Engineer: The target is an antibiotic biosynthesis monooxygenase from Betaproteobacteria, possibly a single domain of it: MDPLAGPVLVTIDYRIDAARGAEFAAVMEATRQARLRLGTRQWHLLRDSAHPSRFVECFMDENWTEHQRRLQRFTVADTKLRIQRMSFHVGGEPPLVRRLIGQGTPSP

The starting nanobody is: QVQLVESGGGLVQAGGSLRLSCAASGFTVGDVWTAWYRQAPGKEREWVAAINPGNGITKYADSVKGRFTISRDNAKNTVYLQMNSLKPEDTAVYYCYVQDIYDYWGQGTQVTVSA

Here is the predicted structure of the unmutated complex.
Amino acid sequence: MDPLAGPVLVTIDYRIDAARGAEFAAVMEATRQARLRLGTRQWHLLRDSAHPSRFVECFMDENWTEHQRRLQRFTVADTKLRIQRMSFHVGGEPPLVRRLIGQGTPSP
Amino acid sequence: QVQLVESGGGLVQAGGSLRLSCAASGFTVGDVWTAWYRQAPGKEREWVAAINPGNGITKYADSVKGRFTISRDNAKNTVYLQMNSLKPEDTAVYYCYVQDIYDYWGQGTQVTVSA
């Protein structure tokens, strides 16, 4: 991967029992703070309007190198927080993680 | 350095049993999402079973429920797949998979179930 490729949009798809939505949101607020502290930008937690159990976490890293460095900075506290948010996921497969590289588009 | 080493595959007759092991190093298996996938020739890799980090809740594909059991031994840092009542359609390469910060895959172990 080109080390300057970017920005990198990371999306993480969760399946969350709707009854636990408020509890999940609290863990995800802590997740937002932790990711921003590690250098991530433009963090959002989104819910699929047609499927109330589907949540998408998304955020941006400046480029591929920064994406890798941020992941290397994970502490024990970051790992515990990841365990907490992962515990809400009810799907049989893990939350789907995508890493999408920003592409320029011509102005109309 | 993260490593996943699978073992326990082989040839077995239909109705038999095998136990697959995935020995891990470089991380703690109880802290990460761990799963088994399999891939039969000419088919896409498919999910078989998973065990959640922390709480250890297990999940299974419909095709293996009641026959396969995923487990982990935190002291040995190892994940297992106990496969009972094996059928020829279970024939595949089985892969240990971990989702930590990155996705990690084992090299695969062949399971062949003869009629």
């Amino acid at each position: 991967m080109d080390p300057l490729a970017g920005p990198v949009l990371v999306t993480i798809d969760y399946r969350i029992d709707a009854a636990r939505g408020a509890e999940f949101a609290a863990v995800m607020e802590a997740t937002r703070q932790a990711r921003l502290r590690l250098g991530t930008r433009q963090w959002h937690l989104l819910r699929d309007s047609a499927h109330p159990s589907r949540f998408v976490e998304c955020f941006m890293d400046e480029n591929w190198t920064e994406h890798q460095r941020r992941l290397q900075r994970f502490t024990v506290a970051d790992t515990k927080l990841r365990i907490q948010r992962m515990s809400f996921h009810v799907g049989g497969e893990p939350p789907l993680v995508r890493r999408l590289i920003g592409q320029g588009t011509p102005s109309p | 350095q993260v490593q996943l080493v699978e073992s326990g595959g082989g040839l077995v007759q239909a109705g038999g049993s095998l136990r697959l092991s995935c020995a891990a190093s470089g991380f703690t298996v109880g802290d990460v999402w761990t799963a088994w996938y399999r891939q039969a020739p000419g088919k896409e890799r498919e999910w078989v079973a998973a065990i959640n980090p922390g709480n250890g809740i297990t999940k299974y594909a419909d095709s293996v429920k009641g026959r396969f059991t995923i487990s982990r031994d935190n002291a040995k840092n190892t994940v297992y797949l106990q496969m009972n009542s094996l059928k020829p359609e279970d024939t595949a390469v089985y892969y240990c998979y971990v989702q930590d910060i990155y996705d990690y895959w084992g090299q695969g172990t062949q399971v062949t179930v003869s009629a």

Where does it sit?

Analyst: The site spans target helical residues from Gln68 to Met86, a loop from His89 to Pro95, and strand residues Val97 and Arg99. Numbering is sequential along each chain, not by an antibody scheme. All structures and binding changes here are computed, with no measurement to confirm them.

Engineer: In the opening round, would p.Ala50Tyr with p.Lys59Leu tighten or loosen the grip?

Analyst: Loosen it greatly, the prediction says. In the binder's CDR2, Ala50 grazes target Gly92, while Lys59 hydrogen-bonds to the backbone of target His89 and Gly91. Leucine cannot make those bonds and tyrosine may crowd the loop, but no reliable pose emerges to check either idea.

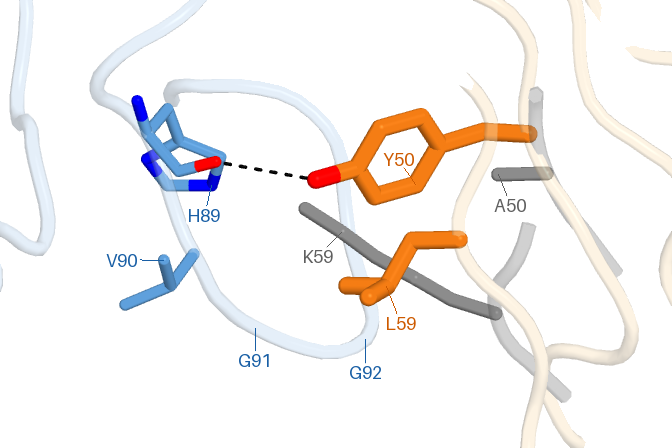
Substitutions p.Lys59Leu and p.Ala50Tyr beside target His89 to Gly92, with old side chains gray, new ones orange and target residues blue. Throughout, dashed lines are the polar contacts of just the one model drawn; the discussion ignores those that don't recur across predictions.

Engineer: Would p.Gln99Leu with p.Asp100Gly make the binder better?

Analyst: Probably not; it looks worse. In CDR3, leucine lies against target Met86, Pro95 and Val97, but loses glutamine's hydrogen bond to the Pro95 backbone. Glycine gives up the salt bridge to target Arg82. The new greasy contacts apparently do not cover the losses.

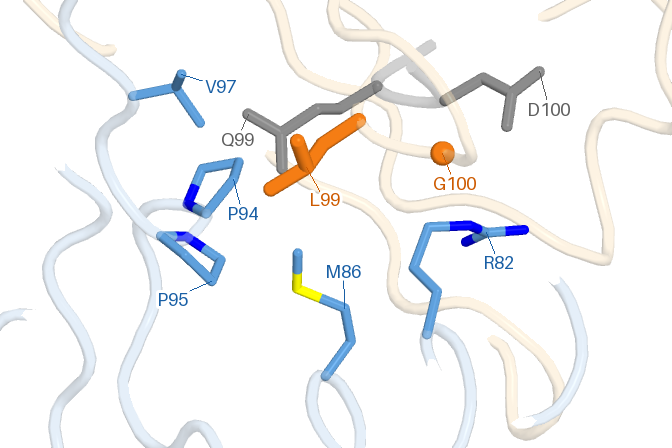
Substitutions p.Gln99Leu and p.Asp100Gly with target Arg82, Met86, Pro95 and Val97.

Engineer: Does p.Trp33Ile with p.Pro53Met retain, exceed or fall short of the parent sequence's binding?

Analyst: It falls short in the prediction. The binder's Trp33, in CDR1, spreads across target Met86, His89 and Gly92 to Pro94, whereas isoleucine keeps only Pro94. Methionine loses proline's faint contact with the target helix, and the pose shifts. Losing the broad ring is a plausible cause.

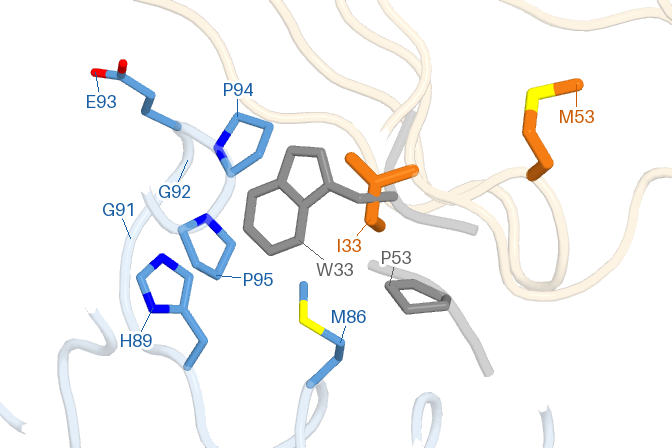
Substitutions p.Trp33Ile and p.Pro53Met with target Met86, His89 and Gly91 to Pro95.

Engineer: Does p.Gly54Ile with p.Asp100Tyr improve binding?

Analyst: No, predicted binding is worse. Isoleucine reaches target Ser87, and tyrosine trades the salt bridge for packing on target Thr79 and a backbone hydrogen bond to Arg82. However, binder Asp31 leaves target Thr79 and binder Trp33 leaves target Met86, so the added bulk may displace existing contacts.

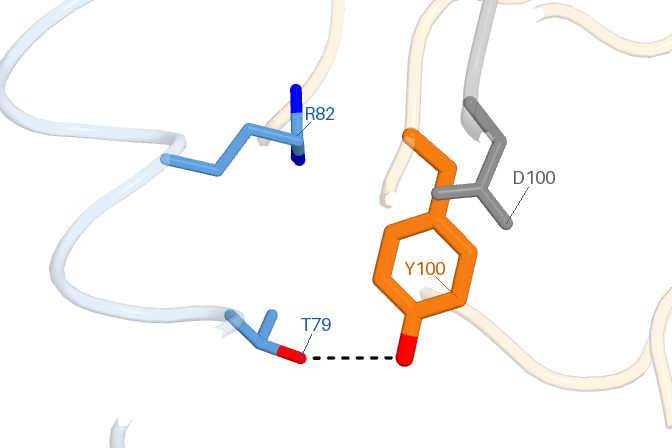
Substitution p.Asp100Tyr with target Thr79 and Arg82.

Engineer: Up, down or flat: how does p.Lys59Ser with p.Ile101Trp affect binding?

Analyst: Down, as modelled. Tryptophan repeats isoleucine's contacts, lying on target Leu71 and Phe74 with a backbone hydrogen bond to target Arg99. Short serine only brushes the target loop and loses lysine's hydrogen bonds, making it the likelier culprit.

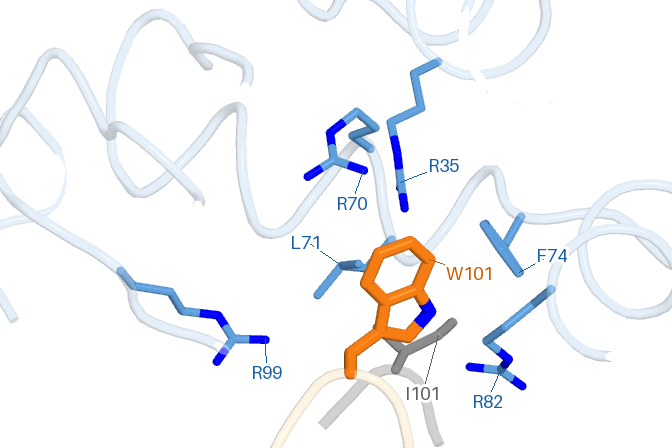
Substitution p.Ile101Trp with target Leu71, Phe74 and Arg99.

Engineer: Would p.Gln99Trp with p.Asp100Gly tighten or loosen the grip?

Analyst: It is predicted to loosen it sharply, leaving no dependable pose. Glutamine's bond to target Pro95 and aspartate's bridge to target Arg82 are removed again. The same glycine does less harm alongside leucine, which suggests tryptophan is too large for binder position 99.

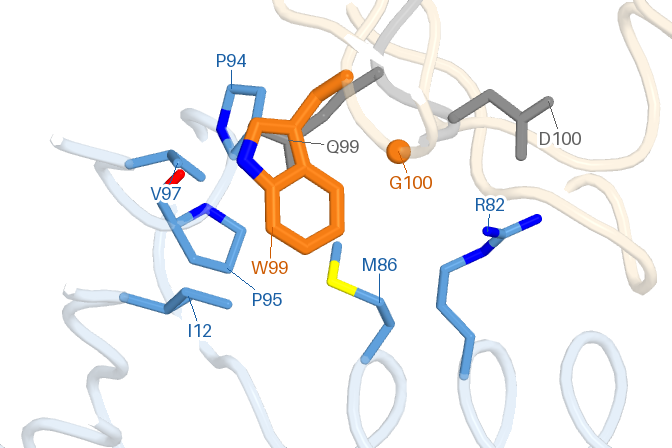
Substitutions p.Gln99Trp and p.Asp100Gly with target Arg82, Met86, Pro94, Pro95 and Val97.

Engineer: Would p.Gly54Pro with p.Tyr102Lys make the binder better?

Analyst: Probably not; it looks far worse. In the parent sequence, Gly54 skims target Ile83 and Tyr102 rests on target Leu71. Proline could strain CDR2, and lysine puts charge beside a hydrophobic residue, but without a trustworthy pose both are guesses.

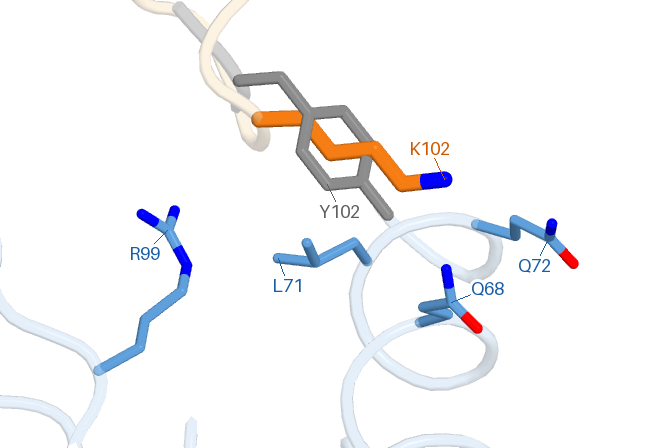
Substitution p.Tyr102Lys with target Gln68, Leu71 and Arg99.

Engineer: Does p.Asn52Gln with p.Tyr102Gly retain, exceed or fall short of the parent's binding?

Analyst: It is predicted to retain it. Glutamine, like asparagine, hardly reaches target His89. Glycine surrenders most of the contact with target Leu71, so the binder's ring at 102 seems dispensable, though small gains elsewhere may compensate.

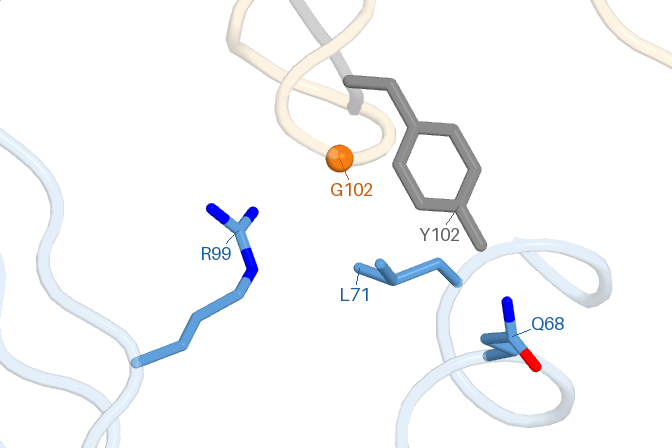
Substitution p.Tyr102Gly with target Gln68, Leu71 and Arg99.

Engineer: Does p.Val32Ala with p.Asp100Met improve binding?

Analyst: Yes, by prediction, and this becomes the parent sequence. Alanine drops valine's faint contact with target Arg82. Methionine loses the salt bridge, but its backbone hydrogen-bonds to that arginine, as do the backbones of binder Asp31 and Gln99. Main-chain bonding can apparently stand in for the charge pair, though neither substitution earns the credit alone.

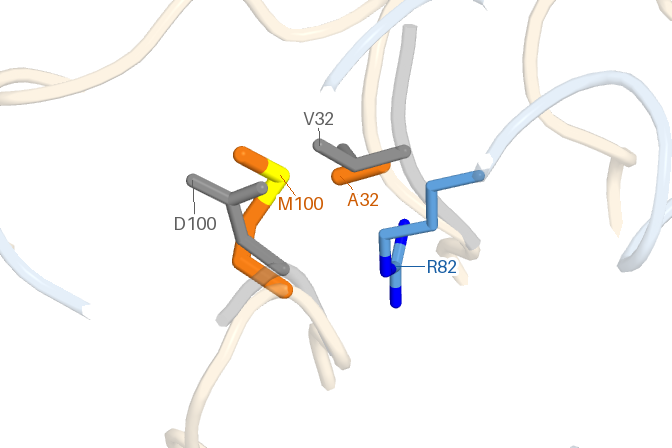
Substitutions p.Asp100Met and p.Val32Ala with target Arg82.

Engineer: Up, down or flat for p.Tyr97Ser with p.Tyr102Asp?

Analyst: Far down in the prediction, with no credible pose. The parent's Tyr97 lies against target Pro94, and its Tyr102 now against target Arg99. Since glycine is tolerated at binder position 102, the trouble may be the added charge, or the small polar residue at 97.

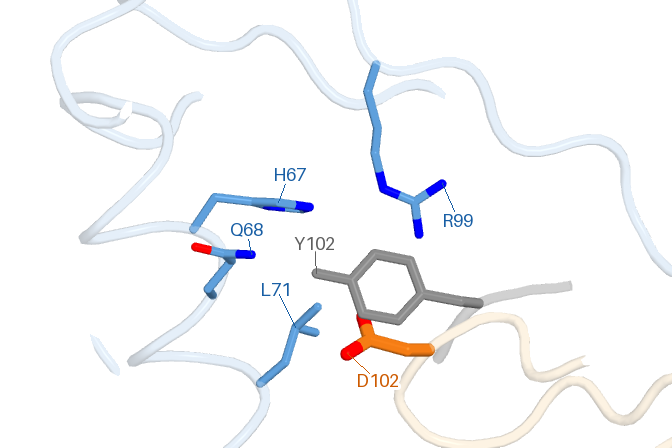
Substitution p.Tyr102Asp with target His67, Gln68, Leu71 and Arg99.

Engineer: Would p.Gln99Thr with p.Ile101Ser tighten or loosen the grip?

Analyst: Loosen it, going by the prediction. Threonine only skims target Pro94, Pro95 and Val97, and the hydrogen bonds to target Pro95 and Arg82 vanish. Serine still meets target Leu71 but loses the backbone bond to target Arg99. Both side chains may be too short to hold CDR3 in place.

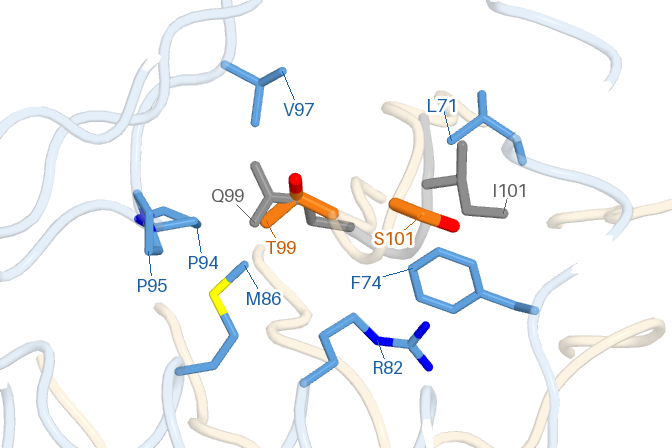
Substitutions p.Gln99Thr and p.Ile101Ser with target Leu71, Phe74, Arg82 and Pro95.

Engineer: Would p.Trp33Tyr with p.Asn52Tyr make the binder better?

Analyst: Probably, yes, and the pair joins the parent sequence. Binder Tyr33 keeps tryptophan's packing on target Met86, Glu93 and Pro94 and adds a hydrogen bond to the Gly92 backbone. Where asparagine hardly reaches the target, binder Tyr52 covers target Met86 and His89 and bonds to the backbone from Gly91 to Glu93. Binder Trp47 and Lys59 each give up a bond to that loop. Tyrosine likely suits it because glycines leave the backbone accessible to a hydroxyl while the ring packs alongside.

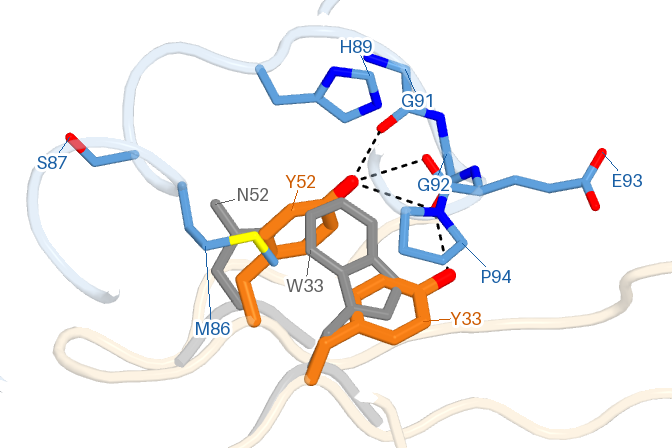
Substitutions p.Trp33Tyr and p.Asn52Tyr with target Met86, His89 and Gly91 to Pro94.

Engineer: Does p.Lys59His with p.Met100Ser retain, exceed or fall short of the parent's binding?

Analyst: It exceeds it in the prediction, so both carry forward. Histidine lies against target Gly91 and Gly92, giving up lysine's remaining hydrogen bond. Serine, like methionine in this parent, only grazes target Arg82. A flat ring may suit the glycines, but the contacts do not clearly explain the gain.

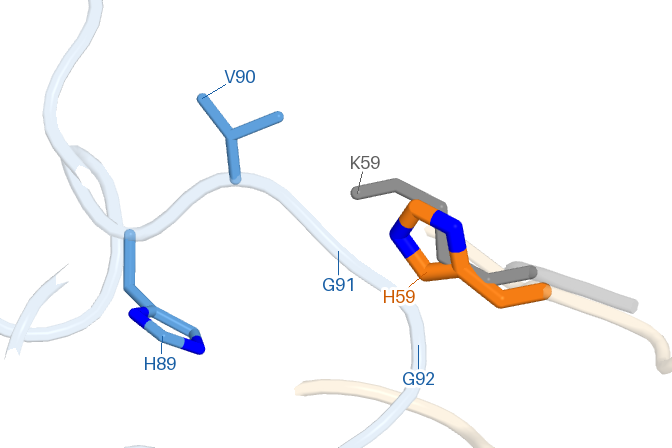
Substitution p.Lys59His with target His89 to Gly92.

Engineer: Does p.Tyr33Phe with p.Tyr52Asn improve binding?

Analyst: No, predicted binding is far worse. Phenylalanine still packs on target Met86 and Pro94, but has no hydroxyl for the Gly92 backbone. Asparagine loses the bonds to target Gly91 and Glu93 and most of the packing. This supports the tyrosines as a pair without separating their contributions.

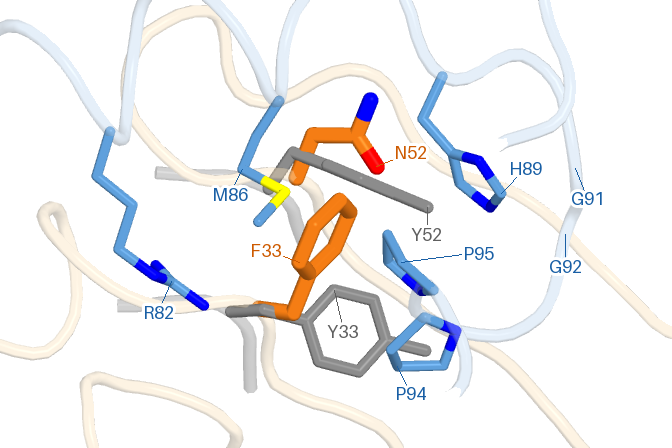
Substitutions p.Tyr33Phe and p.Tyr52Asn with target Met86, His89, Gly91, Gly92 and Pro94.

Engineer: Up, down or flat for p.Tyr97Trp with p.Tyr102Trp?

Analyst: Flat, as computed, so the parent sequence stays. Binder Trp97 sits more firmly on target Pro94, and binder Trp102 extends from target Leu71 to Trp64, His67, Gln68 and Arg99. Meanwhile binder Tyr33 leaves target Met86, and binder framework Tyr37 loses its hydrogen bond to target Glu93. The gains and losses may cancel.

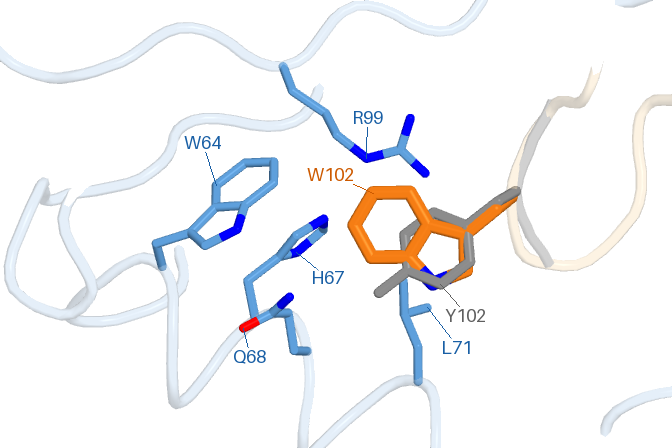
Substitution p.Tyr102Trp with target Trp64, His67, Gln68, Leu71 and Arg99.

Engineer: Would p.His59Tyr with p.Tyr97Ile tighten or loosen the grip?

Analyst: Neither, likely, and the pair is not kept. Tyrosine preserves histidine's packing on target Gly91 and Gly92 and adds a hydrogen bond to the Gly91 backbone. Isoleucine loses an already faint contact with target Pro94. Either ring seems acceptable at binder position 59.

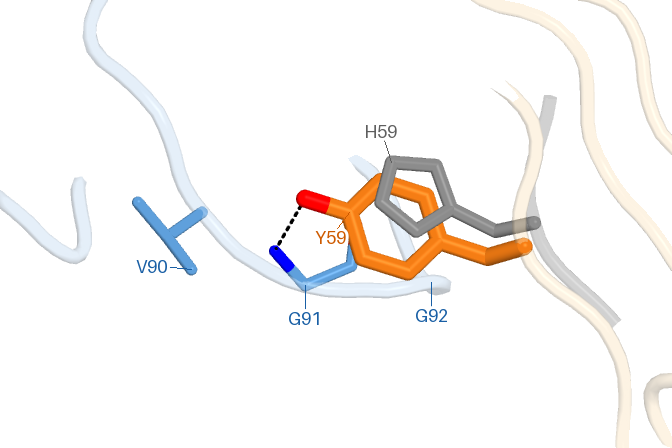
Substitution p.His59Tyr with target Val90, Gly91 and Gly92.

Engineer: Which design is best overall?

Analyst: The one carrying p.Val32Ala, p.Trp33Tyr, p.Asn52Tyr, p.Lys59His and p.Asp100Ser. It is predicted to bind far better than the start, with a confidently modelled interface: QVQLVESGGGLVQAGGSLRLSCAASGFTVGDAYTAWYRQAPGKEREWVAAIYPGNGITHYADSVKGRFTISRDNAKNTVYLQMNSLKPEDTAVYYCYVQSIYDYWGQGTQVTVSA

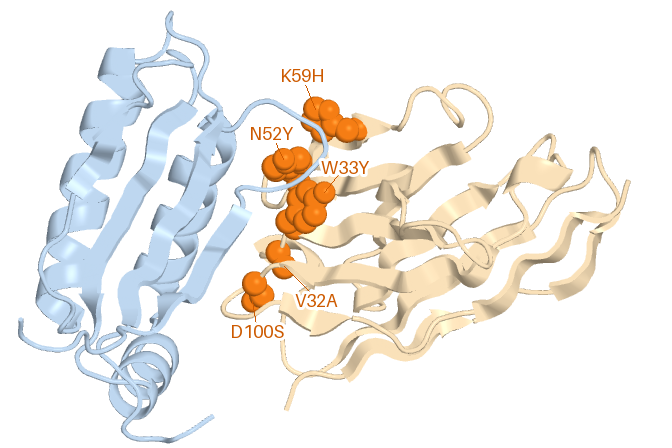
The final complex, target pale blue and binder pale orange, with side chains that differ from the start as orange spheres.

Engineer: What does this target want from a binder?

Analyst: The predictions favor rings and hydrogen bonds along the target surface from Met86 to Pro95. Binder Tyr33 and Tyr52 supply both, with histidine or tyrosine at 59 against the glycines and framework Tyr37 and Trp47 beside target Glu93. They also favor keeping binder Gln99, which bonds to the target's Pro95 backbone, and hydrophobic Ile101 on target Leu71 and Phe74. Binder position 100 needs no salt bridge and accepts methionine or serine, while extra bulk at 97 and 102 brings no net gain.

They disfavor removing the tyrosine pair, replacing binder Gln99 with leucine, tryptophan or threonine, and placing isoleucine at 33, leucine or serine at 59, a charge at 102, or isoleucine or proline at 54. Every round pairs its substitutions, so these preferences for individual positions remain inferences.